The surface this binder covers is mostly oily, built from several helices and a short loop, with a few polar and charged groups around it. It belongs to a DUF3307 domain-containing protein from Methylobacterium, and the sequence shown may be a single domain of it.

Target sequence: MRLFETDSSVLTMGALLIAMAAKHFVADFLVQTEWMARGKERLGGWGLPLAAHAGVHALGTLAVVAIFKPSLWWLSGIDLIVHWLVDRGKTLCAHRFQFSITDARFWWLIGFDQFLHQATNIGLSLVMVTL

The binder is a 93-residue miniprotein that meets this surface with two helices.

Starting binder sequence: MSRSSRRRVIKLAFIVVIFLFFFDFLQYPQAYKKFKKEVEEEEEDGDDDSDEEEYEEYMETHKQFEAMTEFLELFAKIVATYLMEEEEEEEEQ

Computed backbone of the complex, before any changes:
Amino acid sequence: MRLFETDSSVLTMGALLIAMAAKHFVADFLVQTEWMARGKERLGGWGLPLAAHAGVHALGTLAVVAIFKPSLWWLSGIDLIVHWLVDRGKTLCAHRFQFSITDARFWWLIGFDQFLHQATNIGLSLVMVTL
Amino acid sequence: MSRSSRRRVIKLAFIVVIFLFFFDFLQYPQAYKKFKKEVEEEEEDGDDDSDEEEYEEYMETHKQFEAMTEFLELFAKIVATYLMEEEEEEEEQ
Repeated sequence: MRLFETDSSVLTMGALLIAMAAKHFVADFLVQTEWMARGKERLGGWGLPLAAHAGVHALGTLAVVAIFKPSLWWLSGIDLIVHWLVDRGKTLCAHRFQFSITDARFWWLIGFDQFLHQATNIGLSLVMVTL
Repeated sequence: MSRSSRRRVIKLAFIVVIFLFFFDFLQYPQAYKKFKKEVEEEEEDGDDDSDEEEYEEYMETHKQFEAMTEFLELFAKIVATYLMEEEEEEEEQ
């Protein structure tokens, strides 16, 4: 170690960014079932599929919080709420404007959805480091 | 946590958010083009069903590009962290 220690907050933030990225990958690629993916995009009967998917994300975030800052466990609740709202908002927007998987505008909406989820993960990481 | 440390962490977060915003919006138009090409090739083969096959192509294309995006975003986060740590070392010299 140098005489003047590297700011451990930067390294901690980097580690949190990596951990939240790994959580996001696991929740979306390894755990998300076709029932969750299709079901949350419906206008009716969407509640249980969306809750299951958002719950997987919240559990993943809780695991990260438990490792890095267990006193802030309520951040998993914020991740649940944000994930639920963003995913539902995407679906309602797609239905309102009649975007389908064959429409380029639907794919742009997916990109914005992914950006919002990543921005949330970055924000949660920032809160864990600064509080 | 020192005020200097807080500023560096916030700067790291801001840089990553801006980079991811533009990167995500650049990638998904390309995913759409790949999806449309695959669907059109299936129609040319005379296999003209089903909504299920179209949805499965959508899911496969989406997963491929999402995985690639997350890998590149992870790489960007590592690079940004390294550069912010290097900047701190230069300031201490």

On the target, Val10, Met13, Leu17, Ile18, Ile122 and Leu126 supply greasy side chains, and Phe25, Phe29, Phe106, Trp107, Trp108 and Phe115 supply rings. Gln114, Gln118 and Arg38 offer polar or charged partners. The binder's first helix brings Val9, Val16, Phe21, Tyr28 and Tyr32, and its second brings Glu52, Tyr58, Glu70 and Glu73. Structures and binding effects alike are computed here, not measured, and only experiments could confirm them.

Each design below is compared with the baseline, the best design so far.

### Design 1: F71E

As far as binding the target goes, F71E is predicted to be strongly detrimental, so the baseline stays. Phe71, on the binder's second helix, has no steady contact with the target, and with Glu71 the model no longer settles on a definite placement. The interface contacts do not explain the loss. An oily ring has become a charged chain, which may matter within the binder itself.

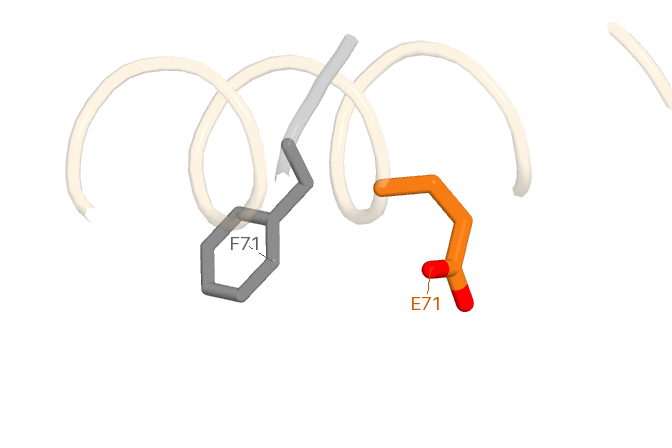
The F71E swap laid onto the earlier design's pose, with the old side chain in gray and the new one in orange; no target residue (blue) is close enough to be drawn. Throughout, dashed lines are the polar contacts of just the one model drawn; the discussion ignores those that don't recur across predictions.

### Design 2: V9T/D24E

Carrying V9T/D24E, the binder is predicted to attach to the target far less firmly, and the baseline is kept. Val9, on the first helix, rests against the target's Ser9, Val10, Met13, Leu126 and Val129. Asp24 touches Phe115 and hydrogen-bonds to its backbone. The new contacts cannot be read with any confidence. Threonine's polar hydroxyl probably suits Val9's oily surroundings less well, but the pair leaves each swap's share open.

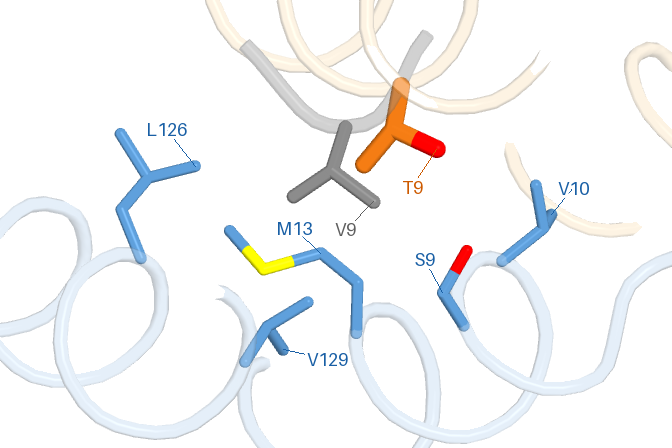
The V9T swap beside the target's Ser9, Val10, Met13, Leu126 and Val129.

### Design 3: F21L/Y55G

With F21L/Y55G, the binder is predicted to bind the target much less tightly; the baseline is unchanged. Phe21, on the first helix, lies against the target's Phe115, and Tyr55, on the second, covers Arg38. The modelled complex becomes too uncertain to show what replaces them. Both swaps remove a ring, and glycine has no side chain with which to cover Arg38, a likely but unseparated cost.

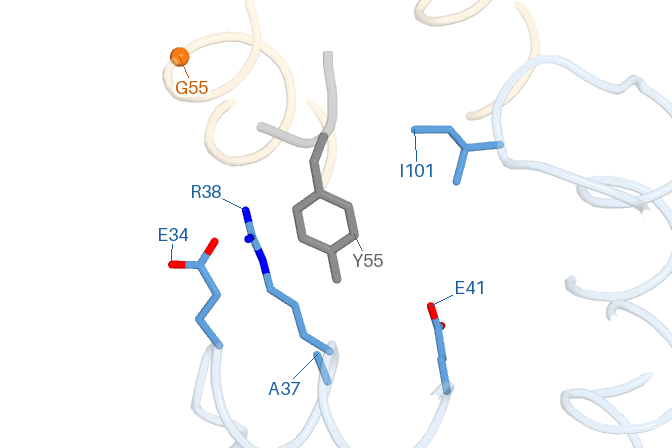
The Y55G swap laid onto the earlier design's pose, near the target's Glu34, Ala37, Arg38, Glu41 and Ile101.

### Design 4: M1L/V17Y

As far as binding the target goes, M1L/V17Y is predicted to be highly unfavorable, and the baseline carries on. Met1, in the loop before the first helix, touches the target's Val129 and Thr130; Val17, on that helix, sits against Phe115 and Ile122. No trustworthy arrangement emerges for the new pair. Tyrosine is much bulkier than valine and may be hard to fit at position 17, though M1L could also contribute.

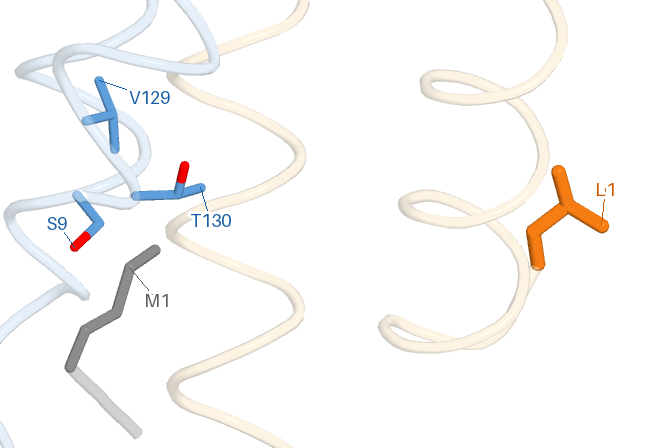
The M1L swap laid onto the earlier design's pose, by the target's Ser9, Val129 and Thr130.

### Design 5: E52K/A67E

Carrying E52K/A67E, the binder is expected to hold the target far less firmly, so neither swap is kept. Glu52, on the second helix, forms a salt bridge with the target's Arg38, although it also lies near Glu34, which carries the same charge. Ala67 rests on Phe29. The new pose is unreliable. Lysine would set positive charge near Arg38, and Glu67 would bring charge to an aromatic neighbor; either could plausibly hurt.

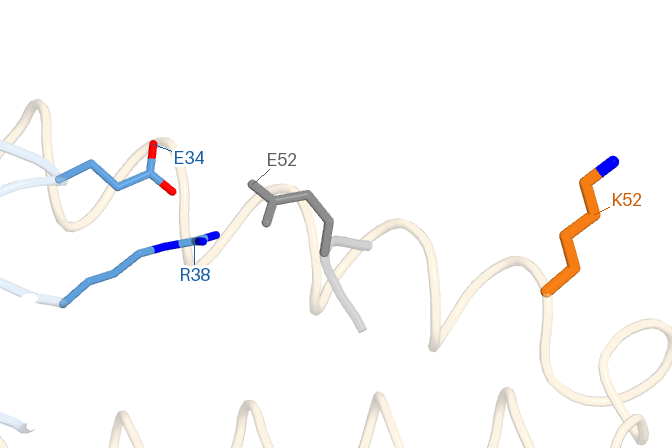
The E52K swap laid onto the earlier design's pose, near the target's Glu34 and Arg38.

### Design 6: Y58F

With Y58F, the binder is predicted to bind much less tightly, and the baseline remains. Tyr58, on the second helix, lies against the target's Ile101, Phe106, Trp107 and Ile110. Phenylalanine keeps the ring and loses only the hydroxyl, yet the model finds no dependable placement for it. Tyr58 shows no hydrogen bond to the target, so the contacts leave this result unexplained.

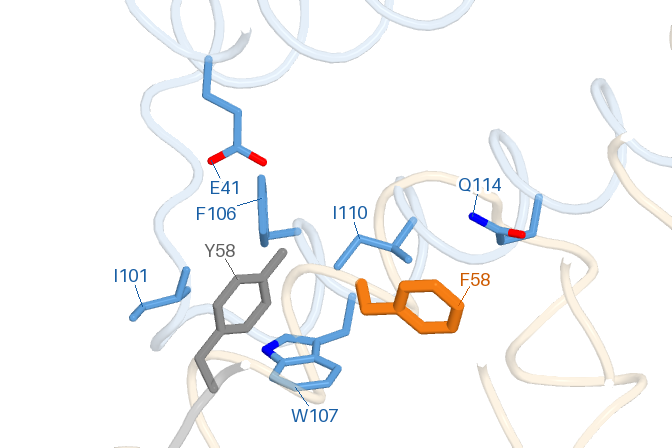
The Y58F swap laid onto the earlier design's pose, among the target's Glu41, Ile101, Phe106, Trp107, Ile110 and Gln114.

### Design 7: Y58F/E70F

As far as binding the target goes, Y58F/E70F is predicted to be strongly beneficial, and it becomes the new baseline. Phe58 keeps all four of Tyr58's contacts. Glu70, also on the second helix, hydrogen-bonds to the target's His24 and to the backbone of Phe25, but sits near the like-charged Asp28. Phe70 instead lies against Ala21, Ala22 and Phe25. Since Y58F alone fares badly, the gain depends on E70F, probably because an oily ring suits these nonpolar neighbors.

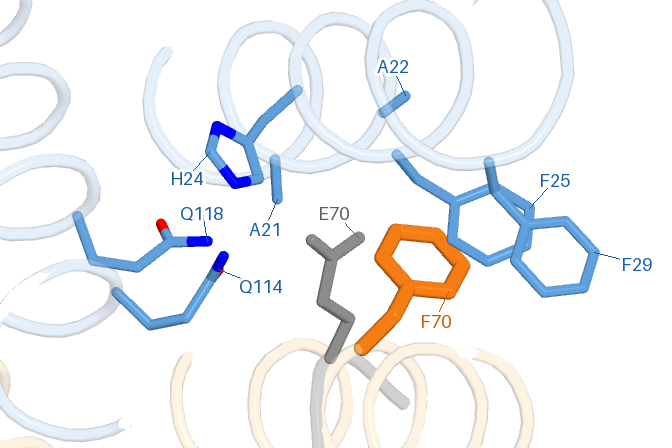
The E70F swap among the target's Ala21, Ala22, His24, Phe25, Phe29, Gln114 and Gln118.

### Design 8: A67L/T81D

Carrying A67L/T81D, the binder is expected to attach less firmly, and the baseline holds. On the second helix, Ala67 only grazes the target's Phe25 and Phe29, while Leu67 makes a fuller contact with Phe25. Thr81 sits against Val10, Leu11 and Gly14, but Asp81 keeps only a faint touch on Val10. A charged group is probably a poor match for that nonpolar patch, though the two swaps are not tested apart.

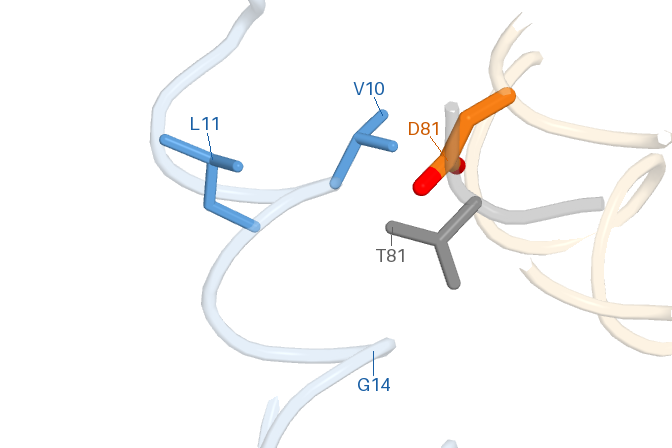
The T81D swap near the target's Val10, Leu11 and Gly14.

### Design 9: Y28N/Y32M

With Y28N/Y32M, the binder is predicted to bind the target much less tightly; the baseline stands. Both residues are on the first helix. Tyr28 lies against the target's Trp107, Ile110 and Gly111. Tyr32 meets Thr102, Asp103, Ala104 and Trp107 and hydrogen-bonds to the backbone of Thr102. The replacement contacts are unresolved. Two rings disappear beside a tryptophan, a plausible loss, but the pair does not show which one matters.

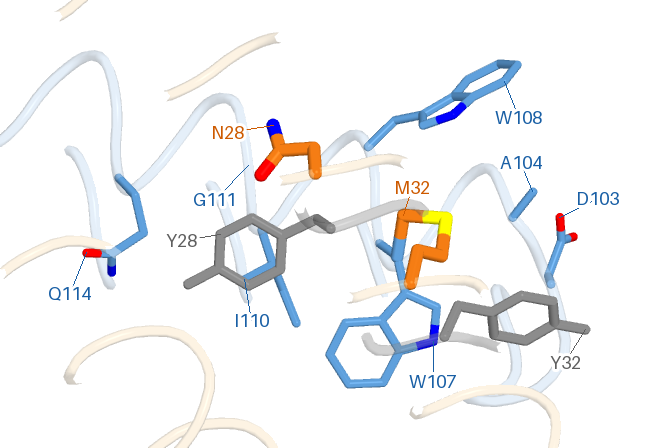
The Y28N and Y32M swaps near the target's Asp103, Ala104, Trp107, Trp108, Ile110, Gly111 and Gln114.

### Design 10: V17A/E54L

As far as binding the target goes, V17A/E54L is predicted to be roughly neutral, and the baseline is retained. Val17 rests on the target's Phe115 and Ile122, which the smaller Ala17 hardly reaches. On the second helix, Glu54 lightly touches Ile101 and Thr102, whereas Leu54 sits more fully against Ile101. A small loss and a small gain of oily contact may offset each other.

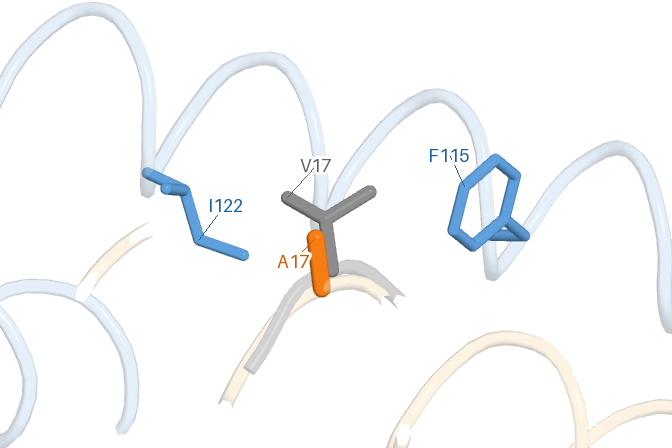
The V17A swap beside the target's Phe115 and Ile122.

### Design 11: M1K/A31E

Carrying M1K/A31E, the binder is expected to grip the target far less firmly, so the baseline continues. Met1 touches the target's Ser9, Val129 and Thr130, but Lys1 finds no lasting partner. On the first helix, residue 31 stays against Trp107 as either alanine or glutamate. The charged lysine probably suits Met1's place poorly, though A31E may share the blame.

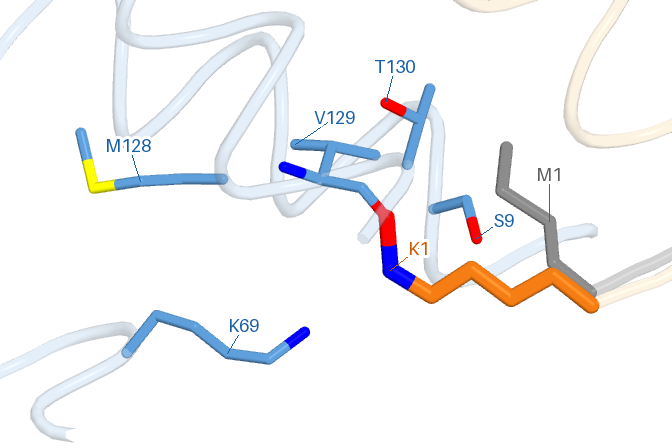
The M1K swap near the target's Ser9, Lys69, Met128, Val129 and Thr130.

### Design 12: Y28L/L74F

With Y28L/L74F, the binder is predicted to bind less tightly, and the baseline is not replaced. Leu28 keeps the target's Trp107 and Gly111, gives up Ile110 and gains Trp108. On the second helix, residue 74 rests on Ile18 before and after. Elsewhere, Asp24 loses its hydrogen bond to the backbone of Phe115. That lost polar contact may contribute, but neither swap can be singled out.

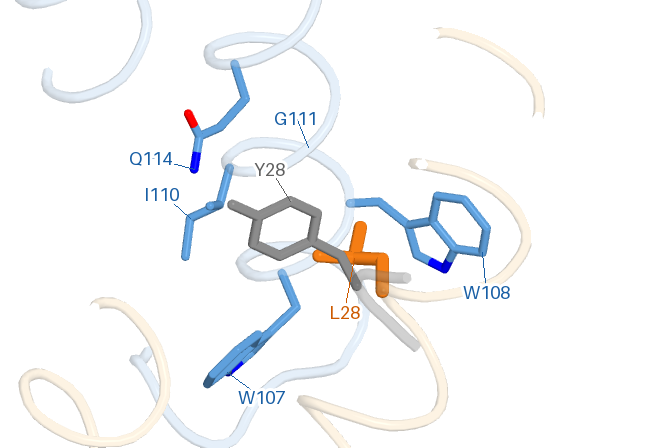
The Y28L swap near the target's Trp107, Trp108, Ile110, Gly111 and Gln114.

### Design 13: S5I/R6F

As far as binding the target goes, S5I/R6F is predicted to be detrimental, leaving the baseline in place. Both positions open the first helix and touch the target only lightly. Ile5 still does little, while Phe6 settles against Thr130. Met1, however, loses Ser9 and Thr130, and Asp24 loses its hydrogen bond to the backbone of Phe115. The bulky Phe6 may be taking contact from Met1 rather than adding to it.

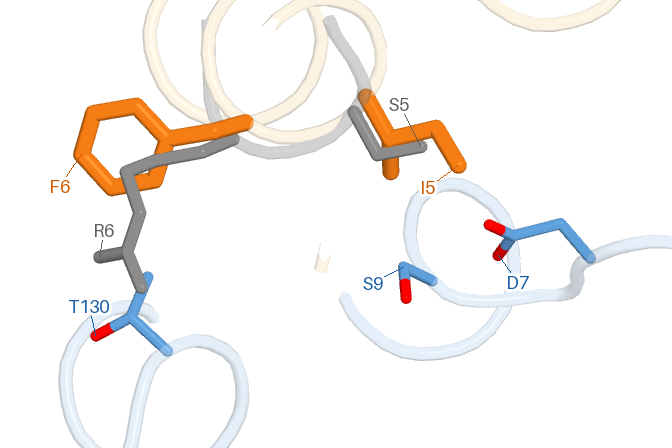
The S5I and R6F swaps near the target's Asp7, Ser9 and Thr130.

### Design 14: E54W/F58I

Carrying E54W/F58I, the binder is expected to attach far less firmly, and the baseline persists. On the second helix, Trp54 loses even Glu54's light touch on the target's Ile101 and Thr102. Phe58 spans Ile101, Phe106, Trp107 and Ile110, while Ile58 holds only Ile101. The smaller side chain, without a ring, probably fills this aromatic site poorly, though E54W may add to the loss.

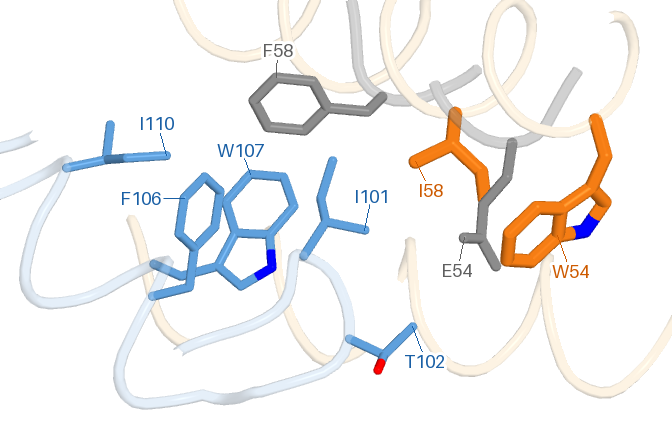
The E54W and F58I swaps near the target's Ile101, Thr102, Phe106, Trp107 and Ile110.

### Design 15: K63L/E85V

With K63L/E85V, the binder is predicted to bind about as tightly as before, and the baseline is left as it is. Both positions are on the second helix. Residue 63 rests on the target's Phe29 as lysine or leucine. Glu85 hydrogen-bonds to Ser8 and touches Leu11; Val85 gives up the bond and touches Val10 and Leu11. Oily contact may roughly repay the lost polar one.

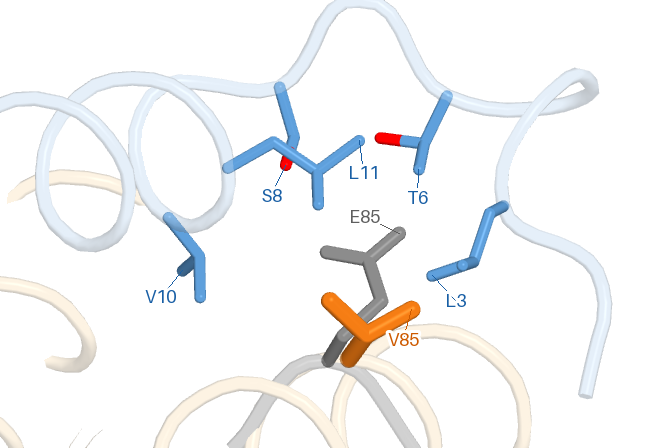
The E85V swap near the target's Leu3, Thr6, Ser8, Val10 and Leu11.

### Design 16: R8Y/Y28A

As far as binding the target goes, R8Y/Y28A is predicted to be beneficial, and the pair joins the baseline. On the first helix, residue 8 merely brushes the target's Val10 as arginine or tyrosine. Ala28 keeps only a slight touch on Trp107 and Gly111, but Phe65, on the second helix, now meets Ile110 and Gln114, and Thr69 hydrogen-bonds to Gln114. The smaller alanine may leave room for Phe65, although R8Y's share is unknown.

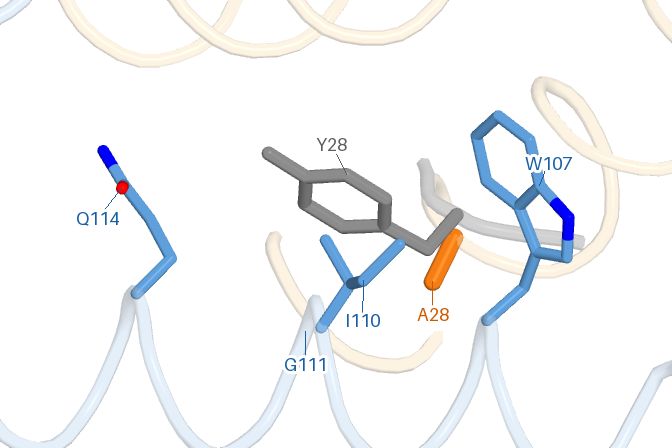
The Y28A swap near the target's Trp107, Ile110, Gly111 and Gln114.

### Design 17: V16R

Carrying V16R, the binder is expected to hold on far less firmly, so the baseline goes forward unaltered. Val16, on the first helix, rests on the target's Ile122. The model offers no clear position for the arginine version. A long, charged side chain is probably ill suited to this oily neighbor, and here no second swap clouds the comparison.

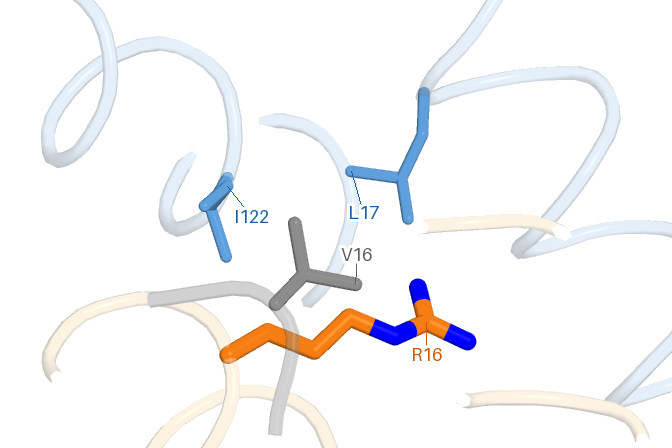
The V16R swap near the target's Leu17 and Ile122.

### Design 18: P29Q

With P29Q, the binder is predicted to bind the target more tightly, and the swap enters the baseline. Pro29, on the first helix, lies against the target's Trp108; Gln29 hydrogen-bonds to that same residue. Tyr32 loses its hydrogen bond to the backbone of Thr102, so the change is not all gain. Glutamine's polar side chain probably makes better use of Trp108 than proline can.

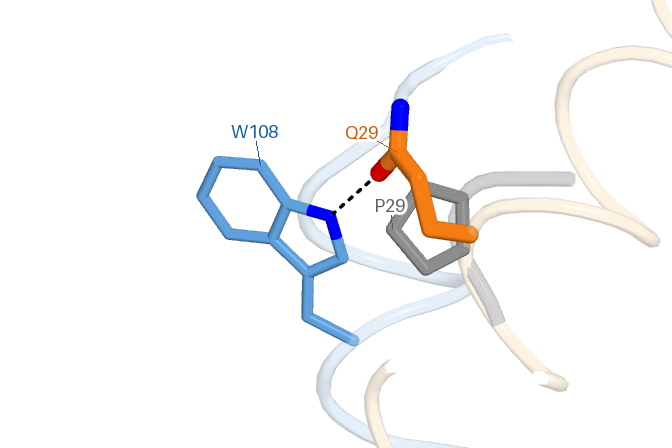
The P29Q swap beside the target's Trp108.

### Design 19: E73F

As far as binding the target goes, E73F is predicted to be severely detrimental, and the baseline keeps Glu73. In the baseline this second-helix residue hydrogen-bonds to the target's Gln114. Phe73 only skims Gln118, and Asp24 loses its contacts with Phe115, including the backbone hydrogen bond. A phenylalanine side chain cannot replace glutamate's hydrogen bond, which probably accounts for part of the loss.

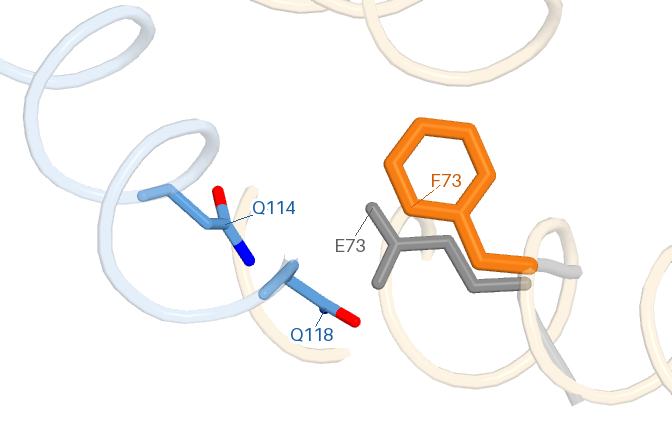
The E73F swap near the target's Gln114 and Gln118.

### The final design

The best design overall carries R8Y, Y28A, P29Q, Y58F and E70F, and is predicted to bind far better than the starting binder.

Final binder sequence: MSRSSRRYVIKLAFIVVIFLFFFDFLQAQQAYKKFKKEVEEEEEDGDDDSDEEEYEEFMETHKQFEAMTFFLELFAKIVATYLMEEEEEEEEQ

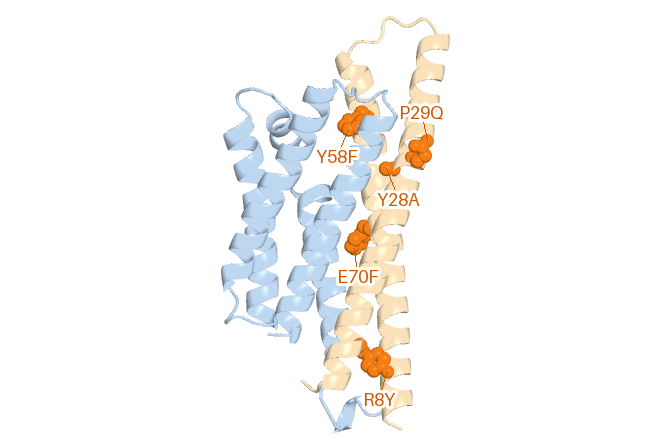
The whole final complex, with the target in pale blue, the binder in pale orange, and the side chains that differ from the start as orange spheres.

### What this target wants from a binder

The predictions favor an oily first helix against the target's Val10, Met13, Phe115 and Ile122. Val16 has the clearest support, since arginine there fails alone. Val9 fits the same pattern, though threonine was tried only alongside another swap. Position 17 seems to accept alanine, while tyrosine belongs to a failed pair.

On the second helix, the predictions favor phenylalanine at 70, against Ala21, Ala22 and Phe25. They also favor a ring at 58, among Ile101, Phe106, Trp107 and Ile110, but Phe58 succeeds only together with Phe70. Isoleucine there loses most of the contacts, in a pair that fares badly.

Polar groups pay where they have a partner: Gln29 with Trp108, and Glu73 with Gln114. Glu52 facing Arg38 looks worth keeping, on less certain evidence. At 28, alanine appears in a winning pair, while leucine and asparagine appear in losing ones, so a small residue looks the safer choice.

What to avoid is charge set against oily neighbors, as with arginine at 16 and, less certainly, aspartate at 81 or lysine at 1. Phe71 also deserves to be left alone: it has no steady contact with the target, yet replacing it with glutamate is predicted to be very costly.